The surface this binder covers has two parts: an extended loop near the target's N-terminus, with exposed backbone and small hydrophobic patches, and a neighboring group of helices bearing aromatic, aliphatic and charged side chains. The target is a HigA family addiction module antidote protein from Cytophagales, and the binder is a helical miniprotein of 90 residues.

Target sequence: MSNKRIVASDLVPGSVMHPGELLKEELHARNMKQIDLAKILGIAKNVMSEIINGRRNLTPELAVRLEQALEIKAEFWMKYQMAYEIDKIRIKNKKAIQKANISQKAKELLAST

Starting binder sequence: SEEKRRFIEEAIRLSRQAAKEFKAAVKEGDVAKMREIVKEYREKHGEYLGIFLVNLELLAEHVKVSGNLKAALAKLKKILDKFVKEALAQ

Folding the sequences together gives this model.
């Protein structure tokens, strides 16, 4: 297979960063500790850590509390969270299609030998 | 492949160029300029930079809603470093 057209979407690197990364930078710039924000938000320390590390998604309720705590609109947090989730699904679907194509091609190759 | 390598190298080069221009706009707090840069790079180089530009667009919105330029500069560096790392992992 010497010359296949490469679809640009298959080559484009990158992923949308989780809003927790932005929250981490906001806290650092404000000299505010994660545990202090967790107390303000009324959530457990481990829940806060999961959000910061991108293992837990923001909810609308939490976004409103972030607005109150940091004066950054809840709509921004939810817009960012939505962009992240859509991107993650697109990446998952792209990988599933690629995996299926590889499996089918291997089957065809084995059947022809 | 050589075609894939050339594409990735160009994406990295363009991302660094865009980040340099965007950084200057962040230092001035110029959200309109940030959005203009994203629009121009999307029109001219979107096939190389698509997801990178989404992250820049979100950062411009962050500057608009928070005004925290120190946080935005730190985030811009992470956006670029992540994109380059992911590109090299291709």
């Amino acid at each position: 297979m010497s010359n296949k057209r490469i679809v640009a979407s298959d080559l484009v690197p990158g992923s949308v960063m989780h809003p927790g990364e932005l929250l981490k930078e906001e806290l650092h710039a404000r000299n505010m500790k994660q545990i202090d924000l967790a107390k303000i938000l009324g959530i457990a320390k481990n829940v806060m850590s999961e959000i910061i590390n991108g293992r837990r998604n923001l909810t609308p309720e939490l976004a409103v509390r972030l607005e109150q705590a940091l004066e950054i609109k809840a709509e921004f947090w939810m817009k960012y969270q939505m962009a992240y989730e859509i991107d993650k699904i697109r990446i998952k679907n792209k990988k599933a299609i690629q995996k299926a194509n590889i499996s089918q091609k291997a089957k065809e190759l084995l059947a022809s030998t | 492949s050589e075609e894939k390598r050339r594409f990735i190298e160009e994406a990295i080069r363009l991302s660094r160029q865009a980040a340099k221009e965007f950084k200057a706009a962040v230092k001035e707090g110029d959200v309109a300029k940030m959005r203009e840069i994203v629009k121009e790079y999307r029109e001219k180089h979107g096939e190389y930079l698509g997801i990178f530009l989404v992250n820049l667009e979100l950062l411009a919105e962050h500057v608009k809603v928070s005004g925290n330029l120190k946080a935005a500069l730190a985030k811009l560096k992470k956006i670029l470093d992540k994109f380059v790392k992911e590109a090299l992992a291709q």

Every structure here is predicted, and each verdict on binding is computed from those models, not measured. At the start, binder helix 1 lies by the target's N-terminal stretch, while helices 3 and 4 span both the loop and the helices. Each mutant is made from the running best, initially the starting design, and compared with it. All mutations are in the binder.

Q: What does H62->L, in helix 3, do?

A: It is predicted to diminish binding sharply. H62 rests against target L22 and F76 and hydrogen bonds to target E26. Leucine is hydrophobic but has neither a ring nor a polar group, which may be why the model finds no reliable placement for this mutant.

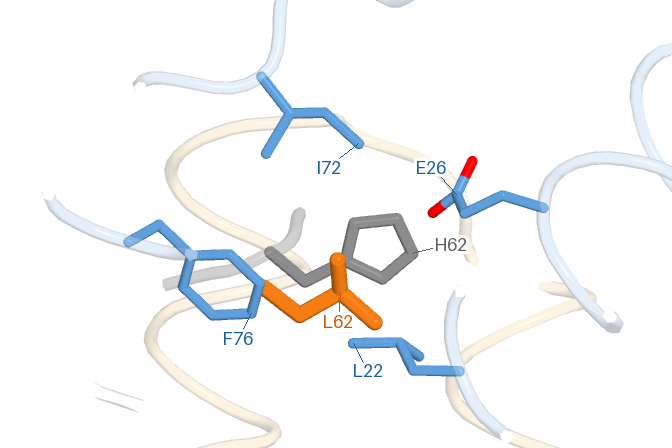
H62->L, with the old side chain in gray, the new one in orange, and target L22, E26, I72 and F76 in blue. Each close-up shows one of several predicted models, with close polar atoms joined by dashes; some don't hold up in repeat predictions, and the text doesn't count them.

Q: How does the binder fare with N55->I in helix 3 and A87->Y in helix 4?

A: It is much less likely to bind, by the model. N55 hydrogen bonds to the backbone of target S15 and M17, and A87 sits against target P13. Isoleucine's side chain cannot form those bonds, and tyrosine may crowd the proline. The mutant's position on the target is uncertain, and either mutation could be responsible.

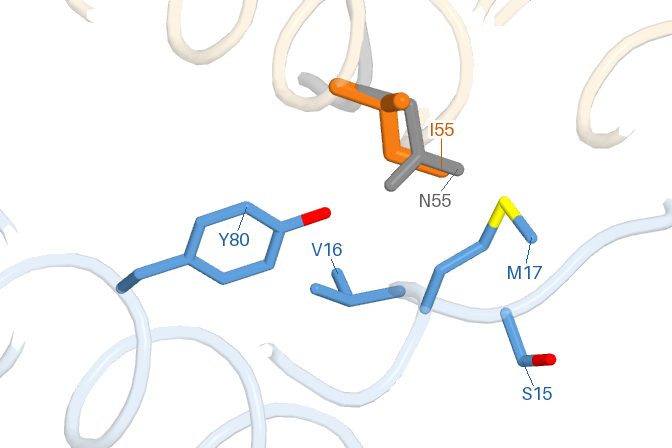
N55->I, laid onto the earlier design's pose, near target S15, V16, M17 and Y80.

Q: What follows from E3->Q in helix 1?

A: Predicted binding is essentially unchanged, and the mutation is not kept. E3 leans on target I6, whereas glutamine only grazes target N3, K4 and I6. Binder I8 also loses its contact with target P13, at no evident cost.

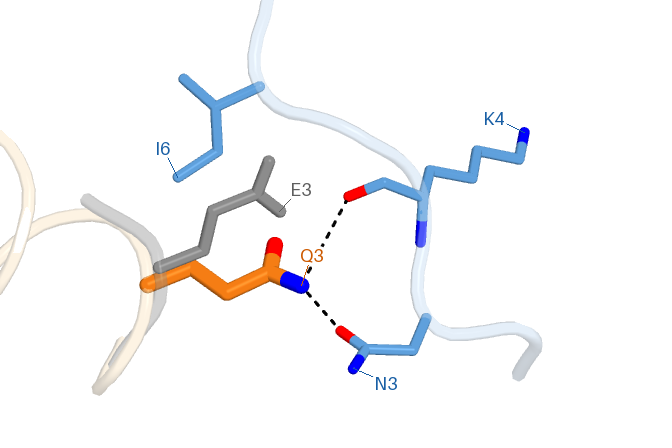
E3->Q beside target N3, K4 and I6.

Q: What is the effect of K82->V in helix 4?

A: The mutation is computed to be unfavorable. K82 hydrogen bonds to target S15 and lies along target M17. Valine loses the bond and scarcely reaches the methionine, although binder K78 now touches it. Lysine's length and polar tip probably suit this gap.

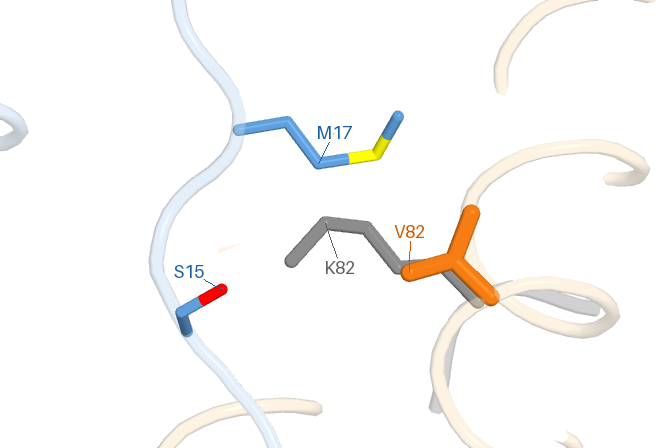
K82->V with target S15 and M17.

Q: What happens when F7->S in helix 1 accompanies L58->E in helix 3?

A: Predicted binding falls steeply. F7 covers target L11 and V12, and L58 nestles against target Y80 and A83. With both hydrophobic side chains made polar, no dependable complex emerges. Lost nonpolar packing is a likely cause, but the two contributions cannot be separated.

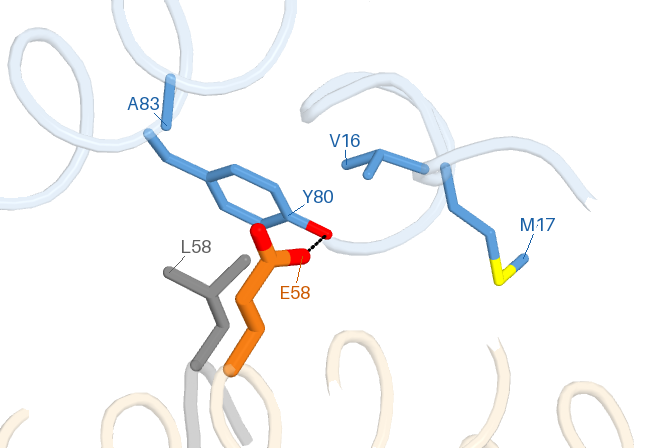
L58->E among target V16, M17, Y80 and A83.

Q: How does E3->Y in helix 1 compare with the running best?

A: It is computed to be neutral, so the starting design stays. Tyrosine gives up the contact with target I6 and finds no lasting partner. Taken with the glutamine mutant, this suggests that position 3 contributes little.

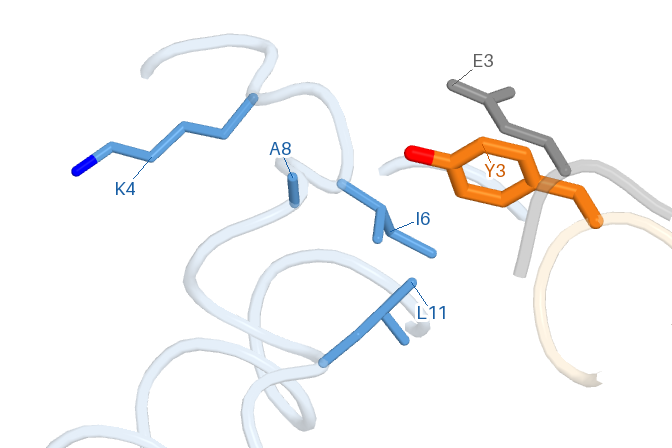
E3->Y near target K4, I6, A8 and L11.

Q: What does H62->Y do in helix 3?

A: It is predicted to boost binding greatly, and this mutant becomes the running best. Like histidine, tyrosine contacts target L22 and F76 and hydrogen bonds to target E26. Its larger ring may fill the hydrophobic site better while still satisfying the carboxylate, though the unchanged partners do not by themselves explain the gain. Binder N68 and A71 stop packing against target E26, and binder A74 leaves target E25.

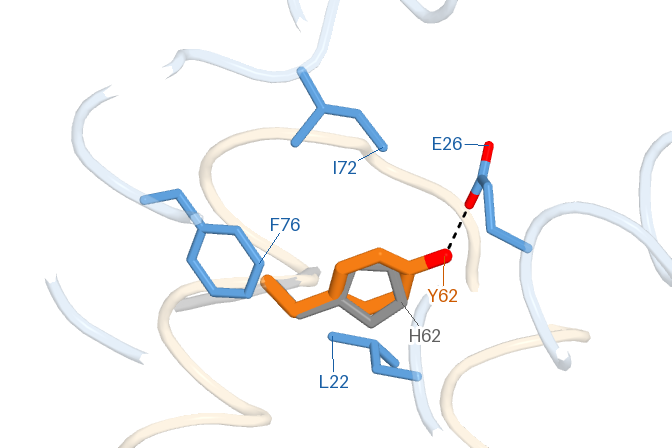
H62->Y among target L22, E26, I72 and F76.

Q: With Y62 in place, what comes of Y48->K in helix 2 plus A87->L in helix 4?

A: The mutant is less likely to bind, by the model. Y48 brushes target V12, while lysine makes no consistent contact. Leucine at 87 meets target P13 just as alanine does. These small differences leave the cause unclear.

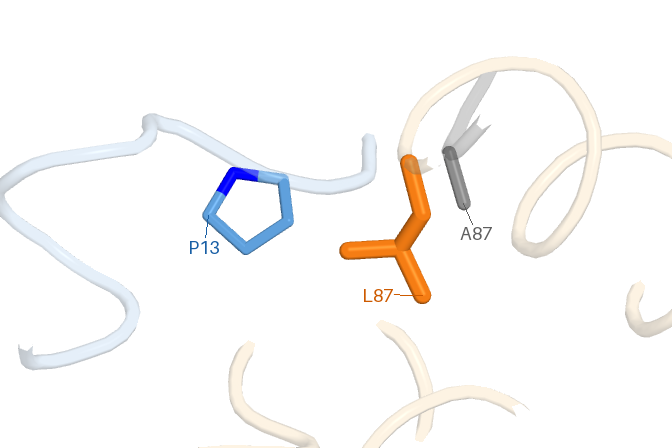
A87->L next to target P13.

Q: How do N55->F and V65->I, both in helix 3, affect the design?

A: The pair is computed to be highly unfavorable, and the model cannot place the binder with confidence. Phenylalanine removes the amide that bonds to the backbone of target S15 and M17, and isoleucine adds bulk where V65 meets target F76. Both mutants lacking N55 fare badly, which points toward that amide, but each carries a second mutation.

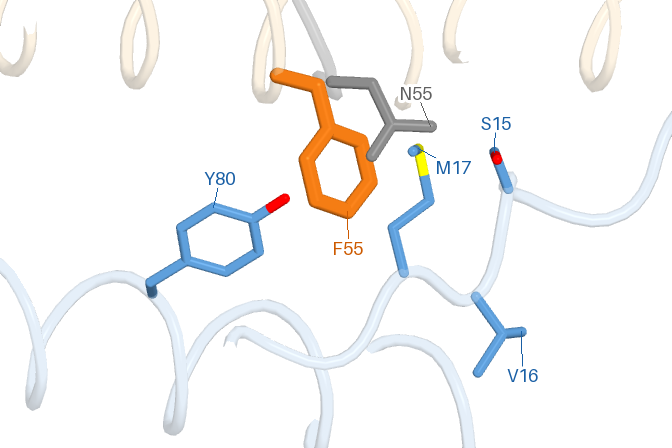
N55->F with target S15, V16, M17 and Y80.

Q: What is the result of K82->L with E86->N, both in helix 4?

A: Together they are predicted to diminish binding severely. Leucine only skims target M17, against which K82 rests. E86 contacts target G14 and hydrogen bonds to the backbone and side chain of target S15, whereas the shorter asparagine touches target P13 and bonds to its backbone. Binder F83 and A87 lose that proline, and binder F7 shifts from target V12 to I6. The hold on the loop seems to be rearranged, and new contacts around target I6 and A8 do not compensate.

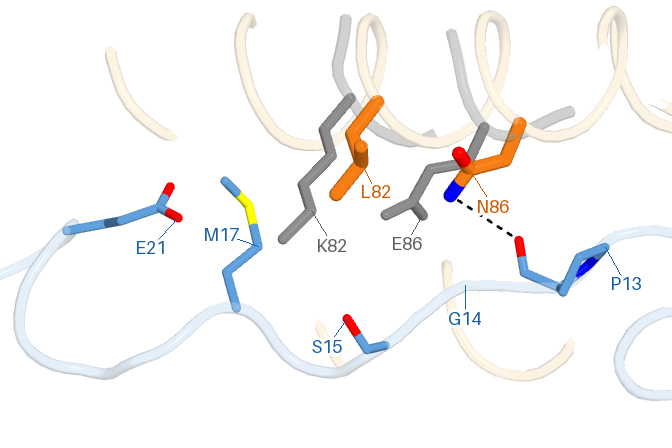
E86->N and K82->L with target P13, G14, S15, M17 and E21.

Q: What about L49->Q in helix 2 combined with E61->K in helix 3?

A: This combination is computed to be unfavorable. Position 49 still grazes target V12 and position 61 still lies against target F76, so the contacts offer no explanation. One possibility is that a positive charge at 61 is poorly suited to the neighborhood of target K79.

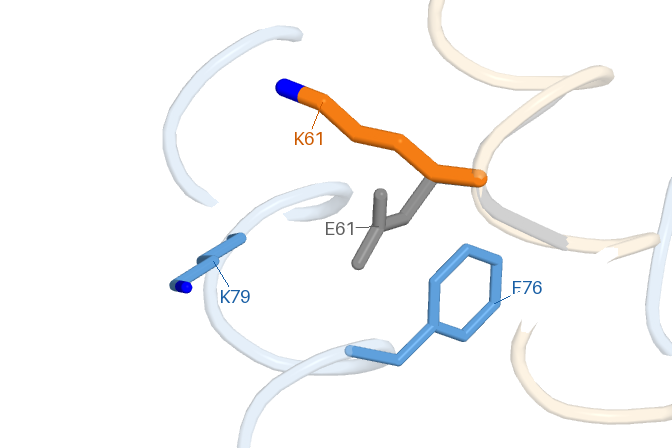
E61->K beside target F76 and K79.

Q: How does a mutant with Y48->F in helix 2 and L58->D in helix 3 fare?

A: By the model, it is far less likely to bind, and its placement is unreliable. Y48 has only a glancing contact with target V12, so suspicion falls on position 58, where a short, charged side chain replaces the leucine against target Y80 and A83. That fits the earlier glutamate mutant, though neither acid is tested alone.

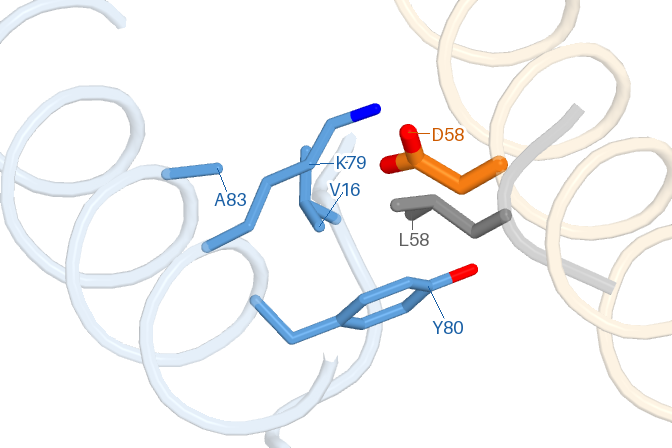
L58->D near target V16, K79, Y80 and A83.

Q: What happens with I51->S and E61->D, both in helix 3?

A: The pair is computed to be strongly favorable, and both mutations join Y62 in the running best. I51 lies across target G14, S15 and V16; serine keeps the S15 contact and hydrogen bonds to target D87. Aspartate at 61 stays against target F76 and adds a salt bridge to target K79. Binder N55 also gains contact with target V16. A closer fit to the loop and the new charge pair may both contribute.

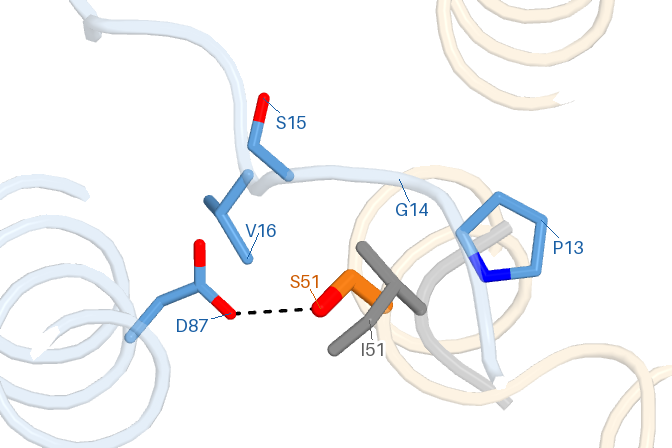
I51->S with target P13, G14, S15, V16 and D87.

Q: What do D61->H and Y62->W do together in helix 3?

A: They are predicted to diminish binding. Tryptophan retains tyrosine's contacts with target L22, F76 and E26. Histidine stays on target F76 but trades the salt bridge with target K79 for packing and a hydrogen bond with target Y80. Among other shifts, binder K75 loses its salt bridge to target E21, and binder L58 leaves target A83. Lost charge pairing or the bulkier ring could account for the decline.

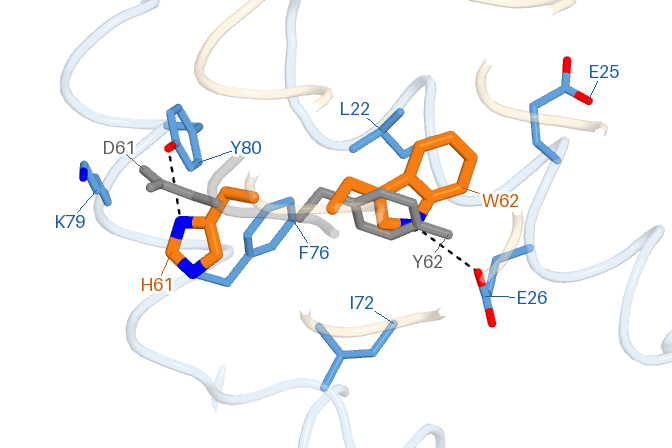
Y62->W and D61->H amid target L22, E26, F76, K79 and Y80.

Q: What is the effect of S51->L in helix 3?

A: The model makes this mutant less likely to bind. Leucine spreads over target G14, S15 and V16, much as the original isoleucine does, and gives up the hydrogen bond to target D87. Binder I8 also parts from target P13. Touching more of the loop does not help here, perhaps because a bulky side chain holds the helix away from it.

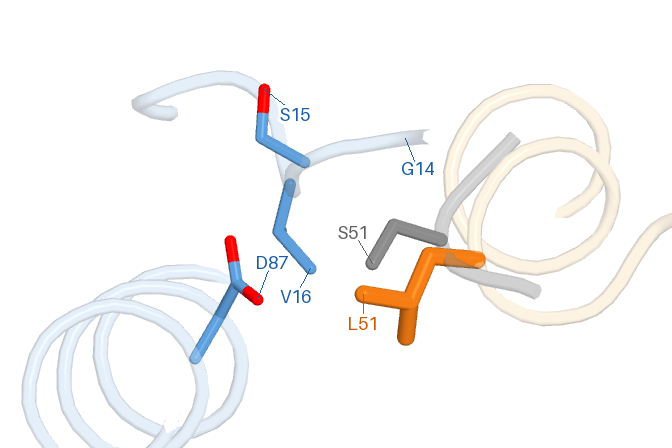
S51->L beside target G14, S15, V16 and D87.

Q: How does the design respond to E47->K in helix 2 with L58->R in helix 3?

A: The two mutations are predicted to diminish binding. Position 47 only brushes target A8 and V12, before and after. Arginine at 58 stays against target Y80 but loses target A83 and brings its positive charge close to target K79. Binder S66, A71 and K75 also part from target I72, E25 and M17, respectively. Charge repulsion and looser packing are plausible causes, though a contribution from position 47 cannot be excluded.

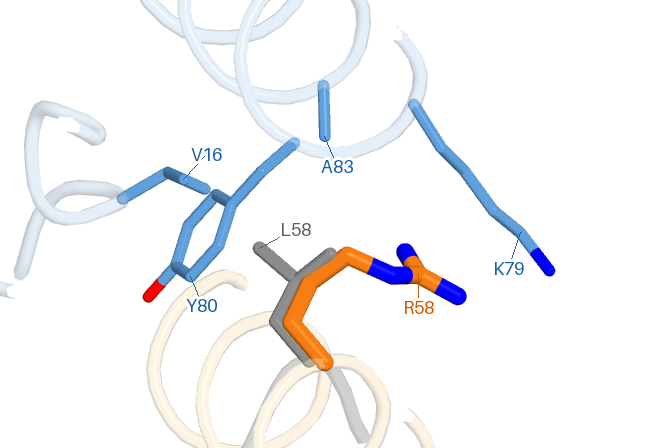
L58->R near target V16, K79, Y80 and A83.

Q: What comes of S51->A in helix 3 with Q90->V at the C-terminus?

A: Predicted binding stays about level, and the running best is retained. Valine touches target P13 as glutamine does. Alanine keeps the contact with target S15 but cannot hydrogen bond to target D87. Unless valine offsets a loss, small size seems to matter more at position 51 than that bond.

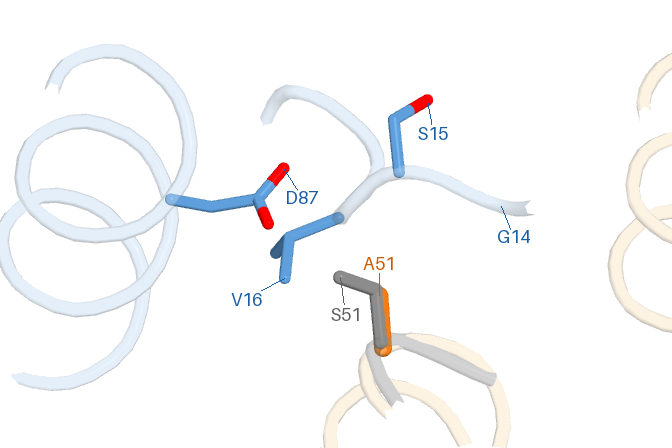
S51->A with target G14, S15, V16 and D87.

Q: How does Y62->M in helix 3 compare?

A: It is computed to be strongly unfavorable. Methionine still reaches target L22 and F76 but makes no hydrogen bond to target E26. Binder L58 loses target A83, and binder S51 turns from target D87 to the loop backbone. As with leucine at 62, hydrophobicity alone appears to be a poor substitute for a ring that can donate a hydrogen bond.

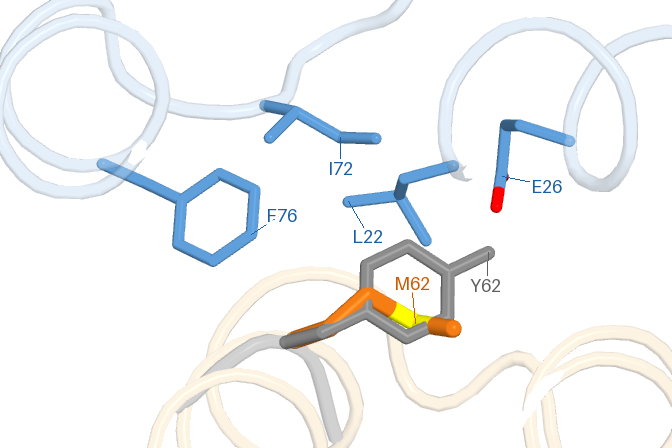
Y62->M among target L22, E26, I72 and F76.

The best design overall carries I51->S, E61->D and H62->Y, and by the model it is far more likely to bind than the starting design.

Final binder sequence: SEEKRRFIEEAIRLSRQAAKEFKAAVKEGDVAKMREIVKEYREKHGEYLGSFLVNLELLADYVKVSGNLKAALAKLKKILDKFVKEALAQ

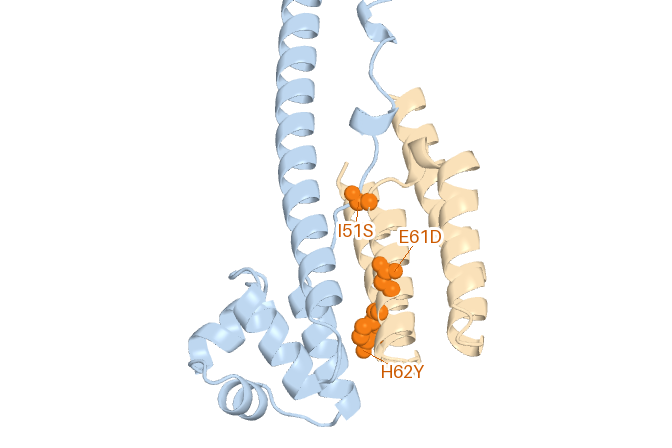
The final complex, with the target in pale blue, the binder in pale orange, and the side chains that differ from the start as orange spheres.

The predictions favor a binder that grips this target mainly through helices 3 and 4. At binder position 62 they prefer an aromatic hydrogen bond donor, with tyrosine the best of those tried, to cover target L22 and F76 and reach target E26. They also favor a small residue at 51 beside the loop, together with aspartate at 61 facing target K79. Along the loop, they support keeping the long, polar K82 and, on evidence from paired mutations only, the backbone-binding N55 and E86. Paired mutations likewise argue for hydrophobic residues at 58, against target Y80 and A83, and possibly at 7, against target L11 and V12. Binder positions 3 and 90 appear tolerant. The changes to avoid, by the model, are nonaromatic hydrophobic residues at 62, bulk at 51, charge at 58, lysine at 61, and hydrophobic replacements for the side chains at 55 and 82 that hydrogen bond to the target's loop.